# Reshaping a nanobody against a dioxygenase ferredoxin

The surface this nanobody covers combines exposed strands, a short helix and histidine-bearing loops. It belongs to the ferredoxin component of the naphthalene 1,2-dioxygenase/salicylate 5-hydroxylase systems of Pseudomonadota.

Target sequence: MSNNWIEIINIDDIPEDDVIGVNVSGQNIALYKVDGEVFATDNLCTHGHALLSDGFLEDGEIECPLHQGRFCVKSGKAMSEPLTEDIKTYATRTEGNQVFLAMS

Starting nanobody: QVQLQESGGGLVQPGGSLRLSCAASGSTINFLYVGWYRQTPGNQRELVATIFEGDDTSYADSLKGRFTISRENAENTVYLQMNSLKPEDTAIYYCKYTLYIEDFREYKYWGQGTQVTVSS

Predicted structure:
Amino acid sequence: MSNNWIEIINIDDIPEDDVIGVNVSGQNIALYKVDGEVFATDNLCTHGHALLSDGFLEDGEIECPLHQGRFCVKSGKAMSEPLTEDIKTYATRTEGNQVFLAMS
Amino acid sequence: QVQLQESGGGLVQPGGSLRLSCAASGSTINFLYVGWYRQTPGNQRELVATIFEGDDTSYADSLKGRFTISRENAENTVYLQMNSLKPEDTAIYYCKYTLYIEDFREYKYWGQGTQVTVSS
Repeated sequence: MSNNWIEIINIDDIPEDDVIGVNVSGQNIALYKVDGEVFATDNLCTHGHALLSDGFLEDGEIECPLHQGRFCVKSGKAMSEPLTEDIKTYATRTEGNQVFLAMS
Repeated sequence: QVQLQESGGGLVQPGGSLRLSCAASGSTINFLYVGWYRQTPGNQRELVATIFEGDDTSYADSLKGRFTISRENAENTVYLQMNSLKPEDTAIYYCKYTLYIEDFREYKYWGQGTQVTVSS
């Protein structure tokens, strides 16, 4: 149950220092590539109804486009106002060029 | 392929109102959400309002309750009601659809924009 790895995307389809959104098993997930490593969070900002995949990634932090709250993409920690909640992260694994996401 | 047509822009005096429309044609299967953006010359597009498929809405703080986003599913159209307009609201307004189609990747579609000018 806890090791539900799903192959989702080729790593080359994720732009470096940027974010894309994917729908995995009905969940809206944001994928980030930072220094060649993939990280994943929920795509919906915890403060307002906006997508992090529309936001701005800089120095490993994703800024929500609506109210400019920032999360650490590695840990999901809320790093700035107006955020009051951390965002859920998901484990990723890369085998060859294929990225896998753990859904649990 | 989704195509978007904005309309409803124009010239209005301060304190006036406008209603922008964004009509979508093509596939809207797996609709996720729609955002209205605005852009002034030399600046990045600013997200001002969002609506999700469940009609949850959010707004940029700078609007202070003057704008309302809504949608009409039967006509595949999203609206932005803009009240108490100020000169600072002068911009090109764009709608943007985000949705998932068959390959589970999000797709983003932009309209062509509609000019809103607020001046006395």

Every structure and reported effect is computed rather than measured. Numbering runs sequentially along each chain, not by an antibody scheme. All replacements are in the nanobody, and the ferredoxin's residues are marked "target". Each round is compared with the working design, the best so far.

## Round 1: Y33->H + F104->I + K108->Y

Q: Y33 in CDR1 packs against target L51. In CDR3, F104 pairs backbones with target N23, and K108 bonds to target S53 and D54. Is this variant a stronger binder?

A: No, it is predicted to be far weaker. No reliable pose emerges, so the cause is uncertain, though tyrosine cannot reproduce lysine's salt bridge to target D54.

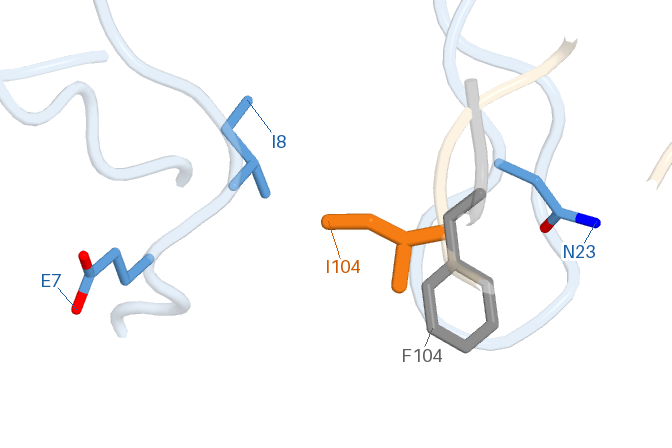
F104->I near target E7, I8 and N23, with the old side chain gray, the new one orange and target residues blue. Throughout, dashed lines are the polar contacts of just the one model drawn; the description keeps to bonds found in a majority of the models.

## Round 2: Y33->E + Y100->W + R105->V

Q: Y33 rests on target L51. In CDR3, Y100 touches target N23 and R105 forms a salt bridge with target D13. Does this variant bind more tightly?

A: Yes, tighter binding is predicted, and it becomes the working design. W100 spreads across target G21, V22, N23 and N28, while F104 gains target I8 and I9. E33 still touches target L51, and V105 makes little contact. Broader packing may outweigh both the lost salt bridge and E33's closeness to the like-charged target D54.

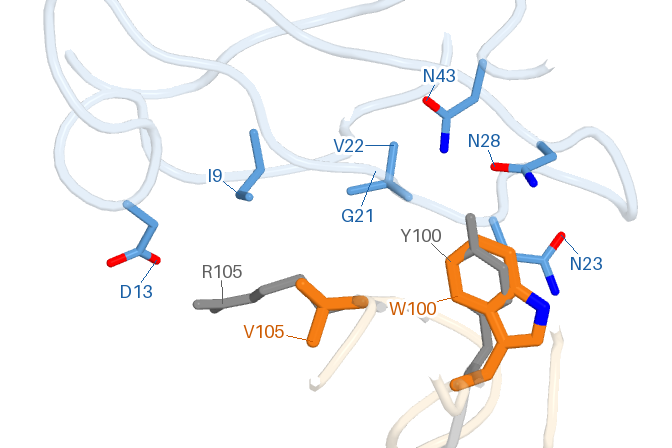
Y100->W + R105->V near target D13, G21, V22, N23 and N28.

## Round 3: K96->N + E106->Y + K108->R

Q: In CDR3, K96 and K108 form salt bridges with target D54, while E106 hydrogen-bonds to target G21 and S53. What happens to binding?

A: It is predicted to fall sharply. There is no dependable pose to inspect, but N96 removes a positive partner for target D54, a plausible cost.

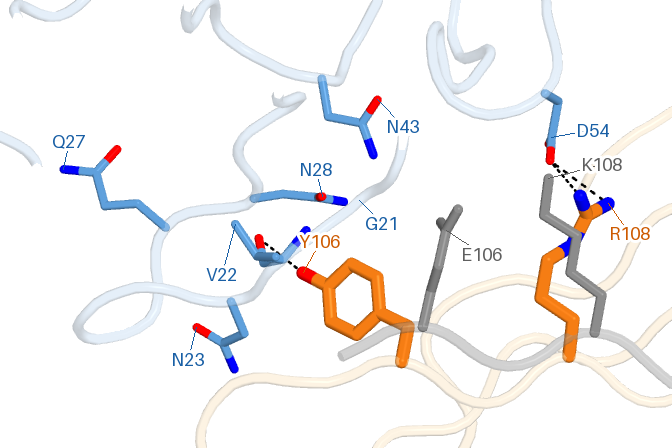
E106->Y + K108->R near target G21, N43 and D54.

## Round 4: F52->W + D56->E + D103->T

Q: In CDR2, F52 packs against target L44, H49, A50 and L51, and D56 against target H49. The backbone of D103 in CDR3 bonds to target N23. Do these replacements favor binding or disfavor it?

A: They strongly disfavor it in the prediction. E56 gains a hydrogen bond to target H49, but W52 loses target L44, T103 only grazes target N23, and T50 and Y59 lose their bonds to target H49 and H67. The larger side chains may unseat CDR2.

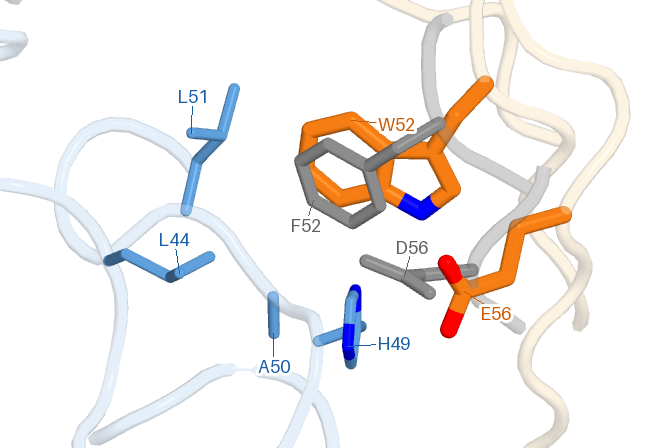
F52->W + D56->E near target L44, H49, A50 and L51.

## Round 5: E33->H + D56->L + T98->L

Q: E33 and CDR3's T98 both touch target L51, and D56 touches target H49. Is this version a better binder than the working design?

A: No, it is expected to be much poorer. No trustworthy pose is found, so contacts cannot explain the loss.

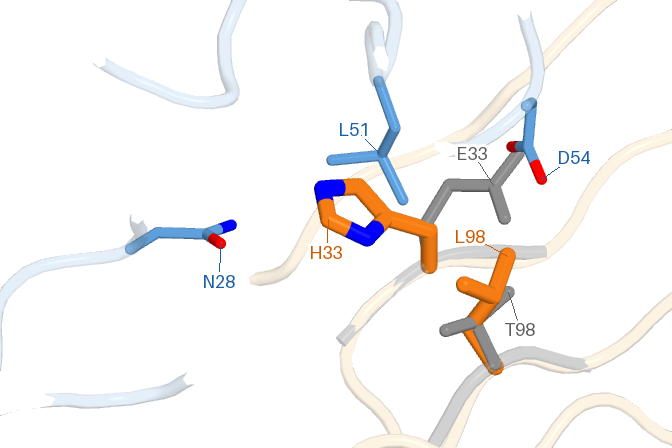
E33->H + T98->L, laid onto the earlier design's pose, near target N28, L51 and D54.

## Round 6: E33->Y + D56->A + F104->G

Q: E33 touches target L51, D56 touches target H49, and F104 covers target I8, I9 and V22 while pairing backbones with target N23. Is this variant stronger?

A: No, it is predicted to be weaker. Y33 packs against target A50 and L51, and A56 keeps target H49. G104 retains only the backbone bond, and W100 leaves target G21 and V22. These contacts do not single out a cause.

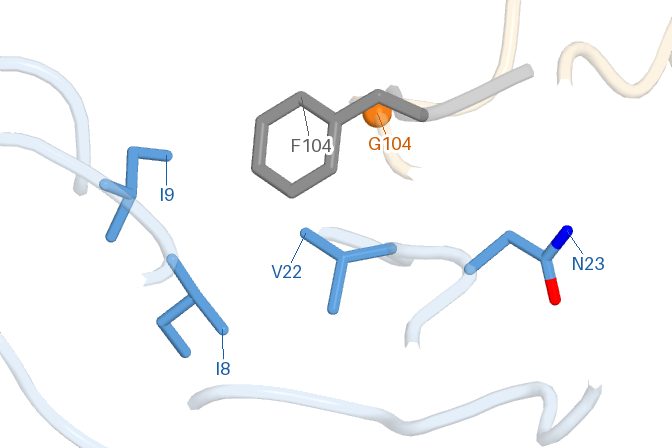
F104->G near target I8, I9, V22 and N23.

## Round 7: D56->N + Y59->Q + W100->F

Q: D56 touches target H49, the backbone of Y59 in CDR2 bonds to target H67, and W100 spans target G21 to N23 and N28. Does this variant bind more tightly?

A: No, predicted binding is essentially unchanged, so the working design stays. N56 and Q59 keep the old contacts, and F100 loses only target G21. A smaller aromatic ring seems adequate, and the backbone bond does not need tyrosine.

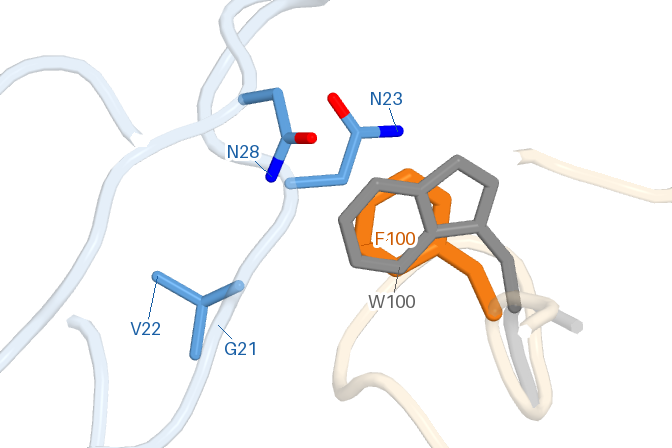
W100->F near target G21, V22, N23 and N28.

## Round 8: T50->K + K96->N + V105->N

Q: T50 in CDR2 bonds to the backbone of target H49, K96 pairs with target D54, and V105 brushes target G21 and V22. What happens to binding?

A: It likely drops steeply, with no reliable pose predicted. As in round 3, position 96 loses its charge, although a long lysine at 50 could also interfere.

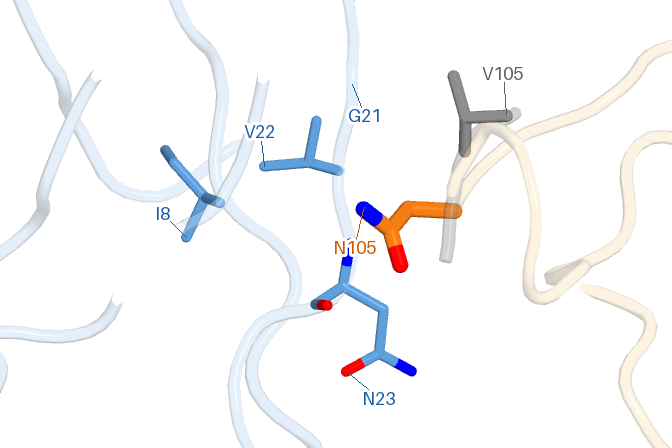
V105->N near target G21, V22 and N23.

## Round 9: D56->A + S58->G + F104->G

Q: D56 and S58 in CDR2 touch target H49, with S58 also bonding to its backbone. F104 contacts target I8, I9, V22 and N23. Do these replacements favor binding or disfavor it?

A: They favor it in the prediction, and all three are carried forward. A56 keeps target H49, G58 makes little contact, and G104 keeps its backbone bond. The backbones of T57 and I101 gain bonds to target H49 and N23. Round 6 shares two of these replacements, so the difference lies in adding G58, keeping E33, or both. Glycine may let CDR2 settle differently against the target.

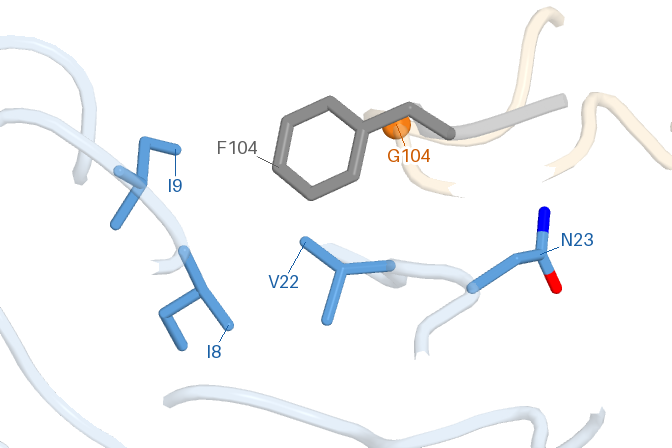
F104->G beside target I8, I9, V22 and N23.

## Round 10: T50->N + D103->N + E106->L

Q: T50 bonds to target H49, and D103 to target N23 and S25. E106 pairs backbones with target G21 and bonds to target N28, N43 and S53. Is this version a better binder?

A: No, the two are predicted to be on par, and nothing is carried forward. N50 and N103 preserve their bonds. L106 keeps the backbone pairing and packs along target G21 to N23, perhaps offsetting its lost polar contacts.

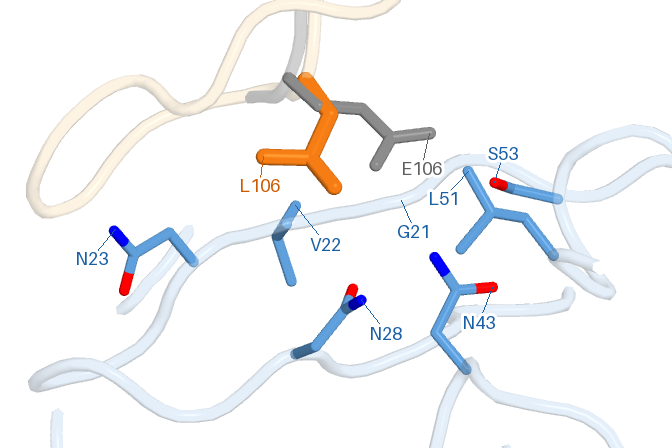
E106->L near target G21, V22, N23, N28, N43 and S53.

## Round 11: F31->L + L32->I + D55->G

Q: L32 in CDR1 packs against target N28 and L51. Neither its neighbor F31 nor D55 in CDR2 has a steady contact. Is this variant stronger?

A: Yes, it is predicted to be stronger and becomes the working design. I32 keeps only target L51, while L31 and G55 stay out of contact. W100 regains target G21 and V22, lost in round 9, and V105 reaches target I20, though I101 and D103 lose bonds to target N23. The benefit may be indirect, through loop positioning.

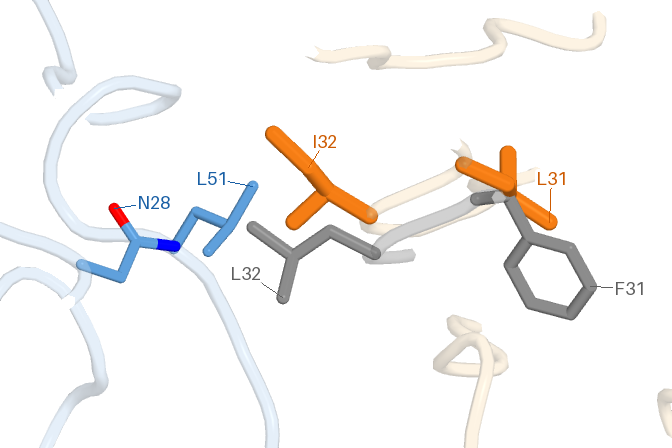
F31->L + L32->I near target N28 and L51.

## Round 12: T57->S + Y59->I + G104->Y

Q: T57 and Y59 in CDR2, and G104 in CDR3, bond through their backbones to target H49, H67 and N23 respectively. Does this variant bind more tightly?

A: No, predicted binding barely changes, and the working design stays. I59 and Y104 keep their backbone bonds. Y104 adds packing and a hydrogen bond with target I8, while S57 only skims target H49, so gain and loss may cancel.

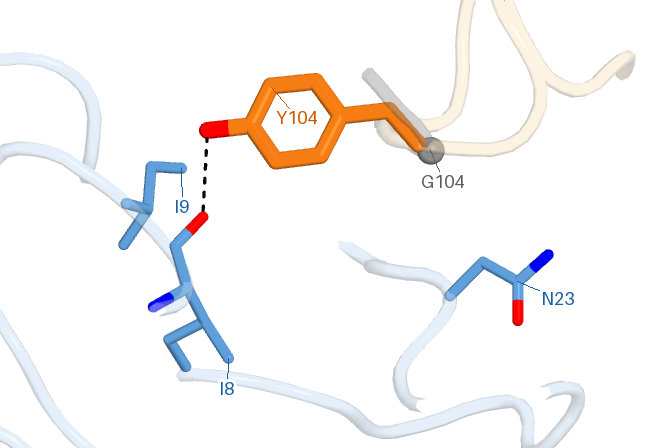
G104->Y near target I8, I9 and N23.

## Round 13: E33->V + F52->S + K96->R

Q: E33 touches target L51, F52 covers target L44 and H49 to L51, and K96 pairs with target D54. What happens to binding?

A: A large fall is predicted. V33 keeps its packing and R96 its salt bridge, but S52 has no steady contact. Framework D61 also loses its bond to target H67. Removing the ring from a largely hydrophobic patch is a likely contributor.

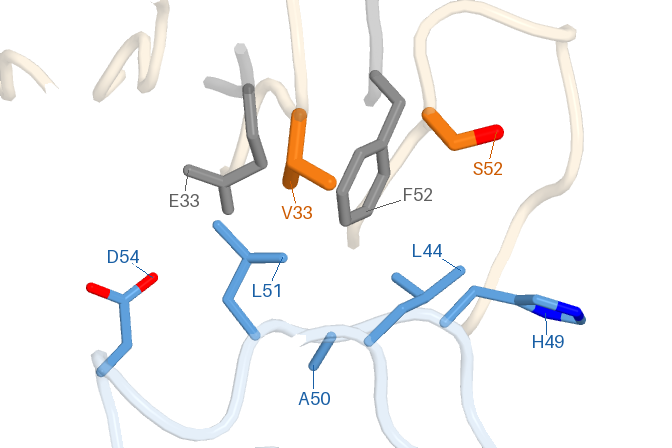
E33->V + F52->S near target L44, H49, A50, L51 and D54.

## Round 14: T50->D + T98->S + W100->Y

Q: T50 bonds to target H49, T98 touches target L51, and W100 spans target G21 to N23 and N28. Do these replacements favor binding or disfavor it?

A: They are predicted to disfavor it. Y100 bonds to target N28 but loses target G21, while D50 and S98 make only glancing contacts. Aspartate normally cannot donate a hydrogen bond as threonine does, and serine lacks a methyl group for packing, so both may contribute.

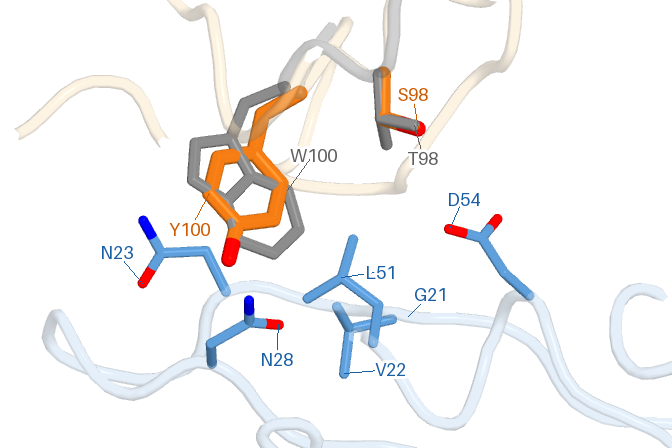
T98->S + W100->Y near target G21, V22, N23, N28 and L51.

## Round 15: A56->K + G58->P + E106->L

Q: A56 touches target H49, G58 grazes target H49 and L66, and E106 contacts target I20, G21 and S53. Is this version a better binder?

A: No, it is expected to be poorer. K56 and P58 have no steady contacts, and T50 and Y59 lose their hydrogen bonds. L106 packs as in the neutral round 10, so suspicion falls on CDR2, where proline may restrict the backbone.

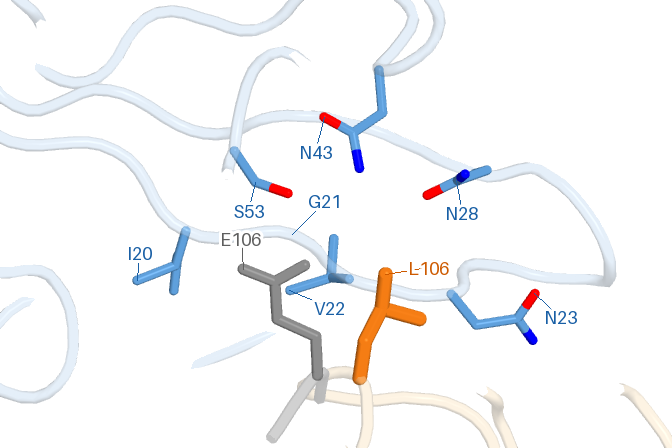
E106->L near target I20, G21, V22, N23 and S53.

## Round 16: T50->S + K96->R + E106->F

Q: T50 bonds to target H49, K96 pairs with target D54, and E106 bonds to target G21 and S53. Is this variant stronger?

A: No, it is predicted to be much weaker. S50 and R96 keep their bonds, and F106 covers target G21 to N23 and N28 but loses target S53. E33 and T98 both leave target L51, suggesting that the bulkier side chains disturb the central fit.

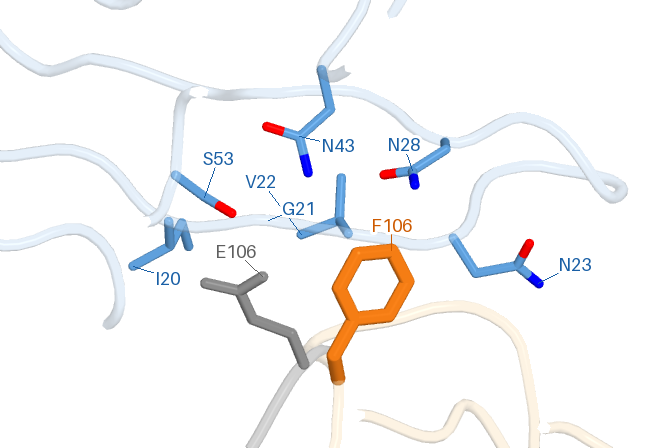
E106->F near target G21, V22, N23, N28 and S53.

## Round 17: A56->R + Y59->P + V105->L

Q: A56 touches target H49, Y59's backbone bonds to target H67, and V105 packs against target I20. Does this variant bind more tightly?

A: No, predicted binding is weaker. R56 keeps target H49 and L105 shifts to target I9, but P59 and D61 make no bond to target H67. Proline lacks a backbone NH, which may explain why it fails to keep a bond that glutamine and isoleucine preserve.

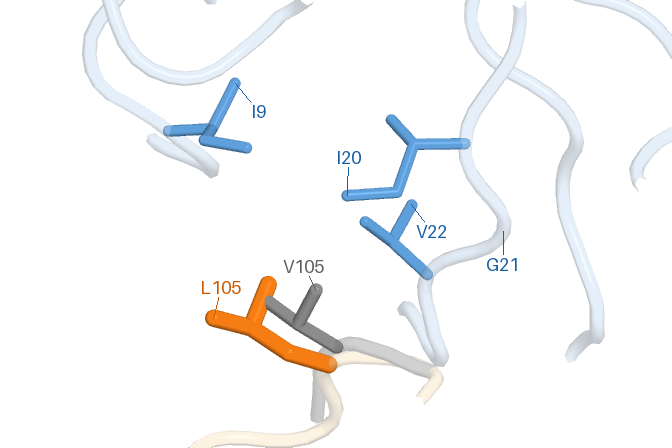
V105->L near target I9, I20, G21 and V22.

## Round 18: I32->N + G104->L + E106->M

Q: I32 packs against target L51. G104 and E106 pair backbones with target N23 and G21, and E106 also bonds to target S53. What happens to binding?

A: It is predicted to drop sharply. Both backbone pairings survive, and M106 trades target S53 for target L51. N32 bonds to target N28, but it and T98 leave target L51, while V105 leaves target I20. Disrupted hydrophobic packing is a plausible cause.

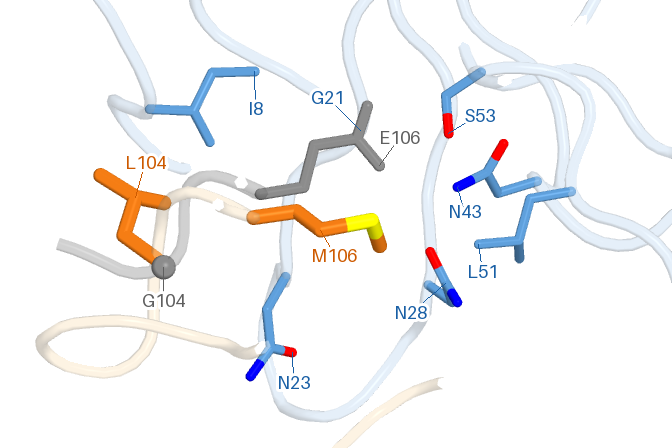
G104->L + E106->M near target G21, N23, L51 and S53.

## Round 19: I32->T + T50->D + T98->I

Q: I32 and T98 pack against target L51, and T50 bonds to target H49. Do these replacements favor binding or disfavor it?

A: They strongly disfavor it in the prediction. T32 and I98 only brush target L51, D50 again lacks the hydrogen bond, and W100 loses target G21, V22 and N28. Several anchors appear to loosen together.

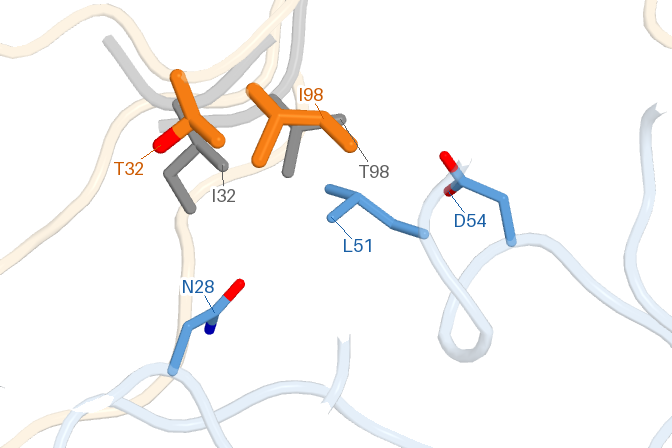
I32->T + T98->I near target N28, L51 and D54.

## The final design

The best design comes from round 11. It carries F31->L + L32->I + Y33->E + D55->G + D56->A + S58->G + Y100->W + F104->G + R105->V, has a confidently modelled interface, and is predicted to bind far better than the start.

Final nanobody: QVQLQESGGGLVQPGGSLRLSCAASGSTINLIEVGWYRQTPGNQRELVATIFEGGATGYADSLKGRFTISRENAENTVYLQMNSLKPEDTAIYYCKYTLWIEDGVEYKYWGQGTQVTVSS

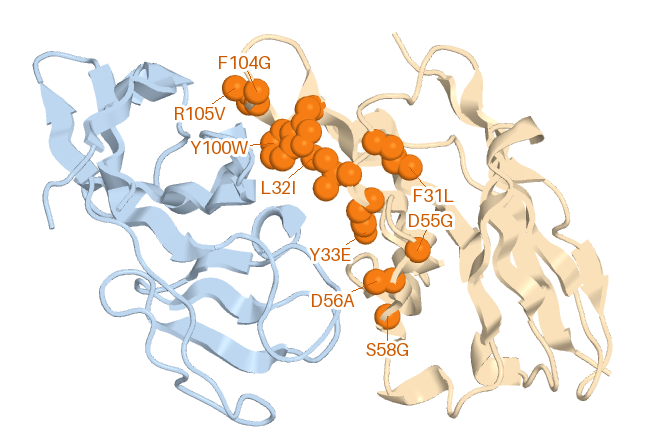
The final complex, with the target pale blue, the nanobody pale orange and side chains that differ from the start as orange spheres.

## What this target wants

Because replacements come in groups, these preferences are inferences. The predictions favor close packing around target L51, supplied by hydrophobic I32, E33, F52 and compact T98. Variants with a polar residue at 32, or another side chain at 52 or 98, all fare worse. They also favor lysines at 96 and 108 facing target D54; arginine at 96 keeps the salt bridge but appears only in much poorer variants.

Near target H49 and H67, the predictions favor a small, neutral hydrogen-bond donor at 50, small residues at 56 and 58, and backbone bonds from 57 and 59. Framework L47 packs against target P65 and L66, and D61 bonds to target H67, though neither nanobody position is varied.

Along the strand from target I20 to N23, they favor an aromatic ring at 100, valine at 105, and backbone pairing from 104 and 106. Position 104 tolerates glycine or tyrosine, and glutamate at 106 also reaches target S53, although leucine can be accommodated. The predictions argue against charge at 50, proline at 58 or 59, aromatic bulk at 106, and any loosening of the packing around target L51.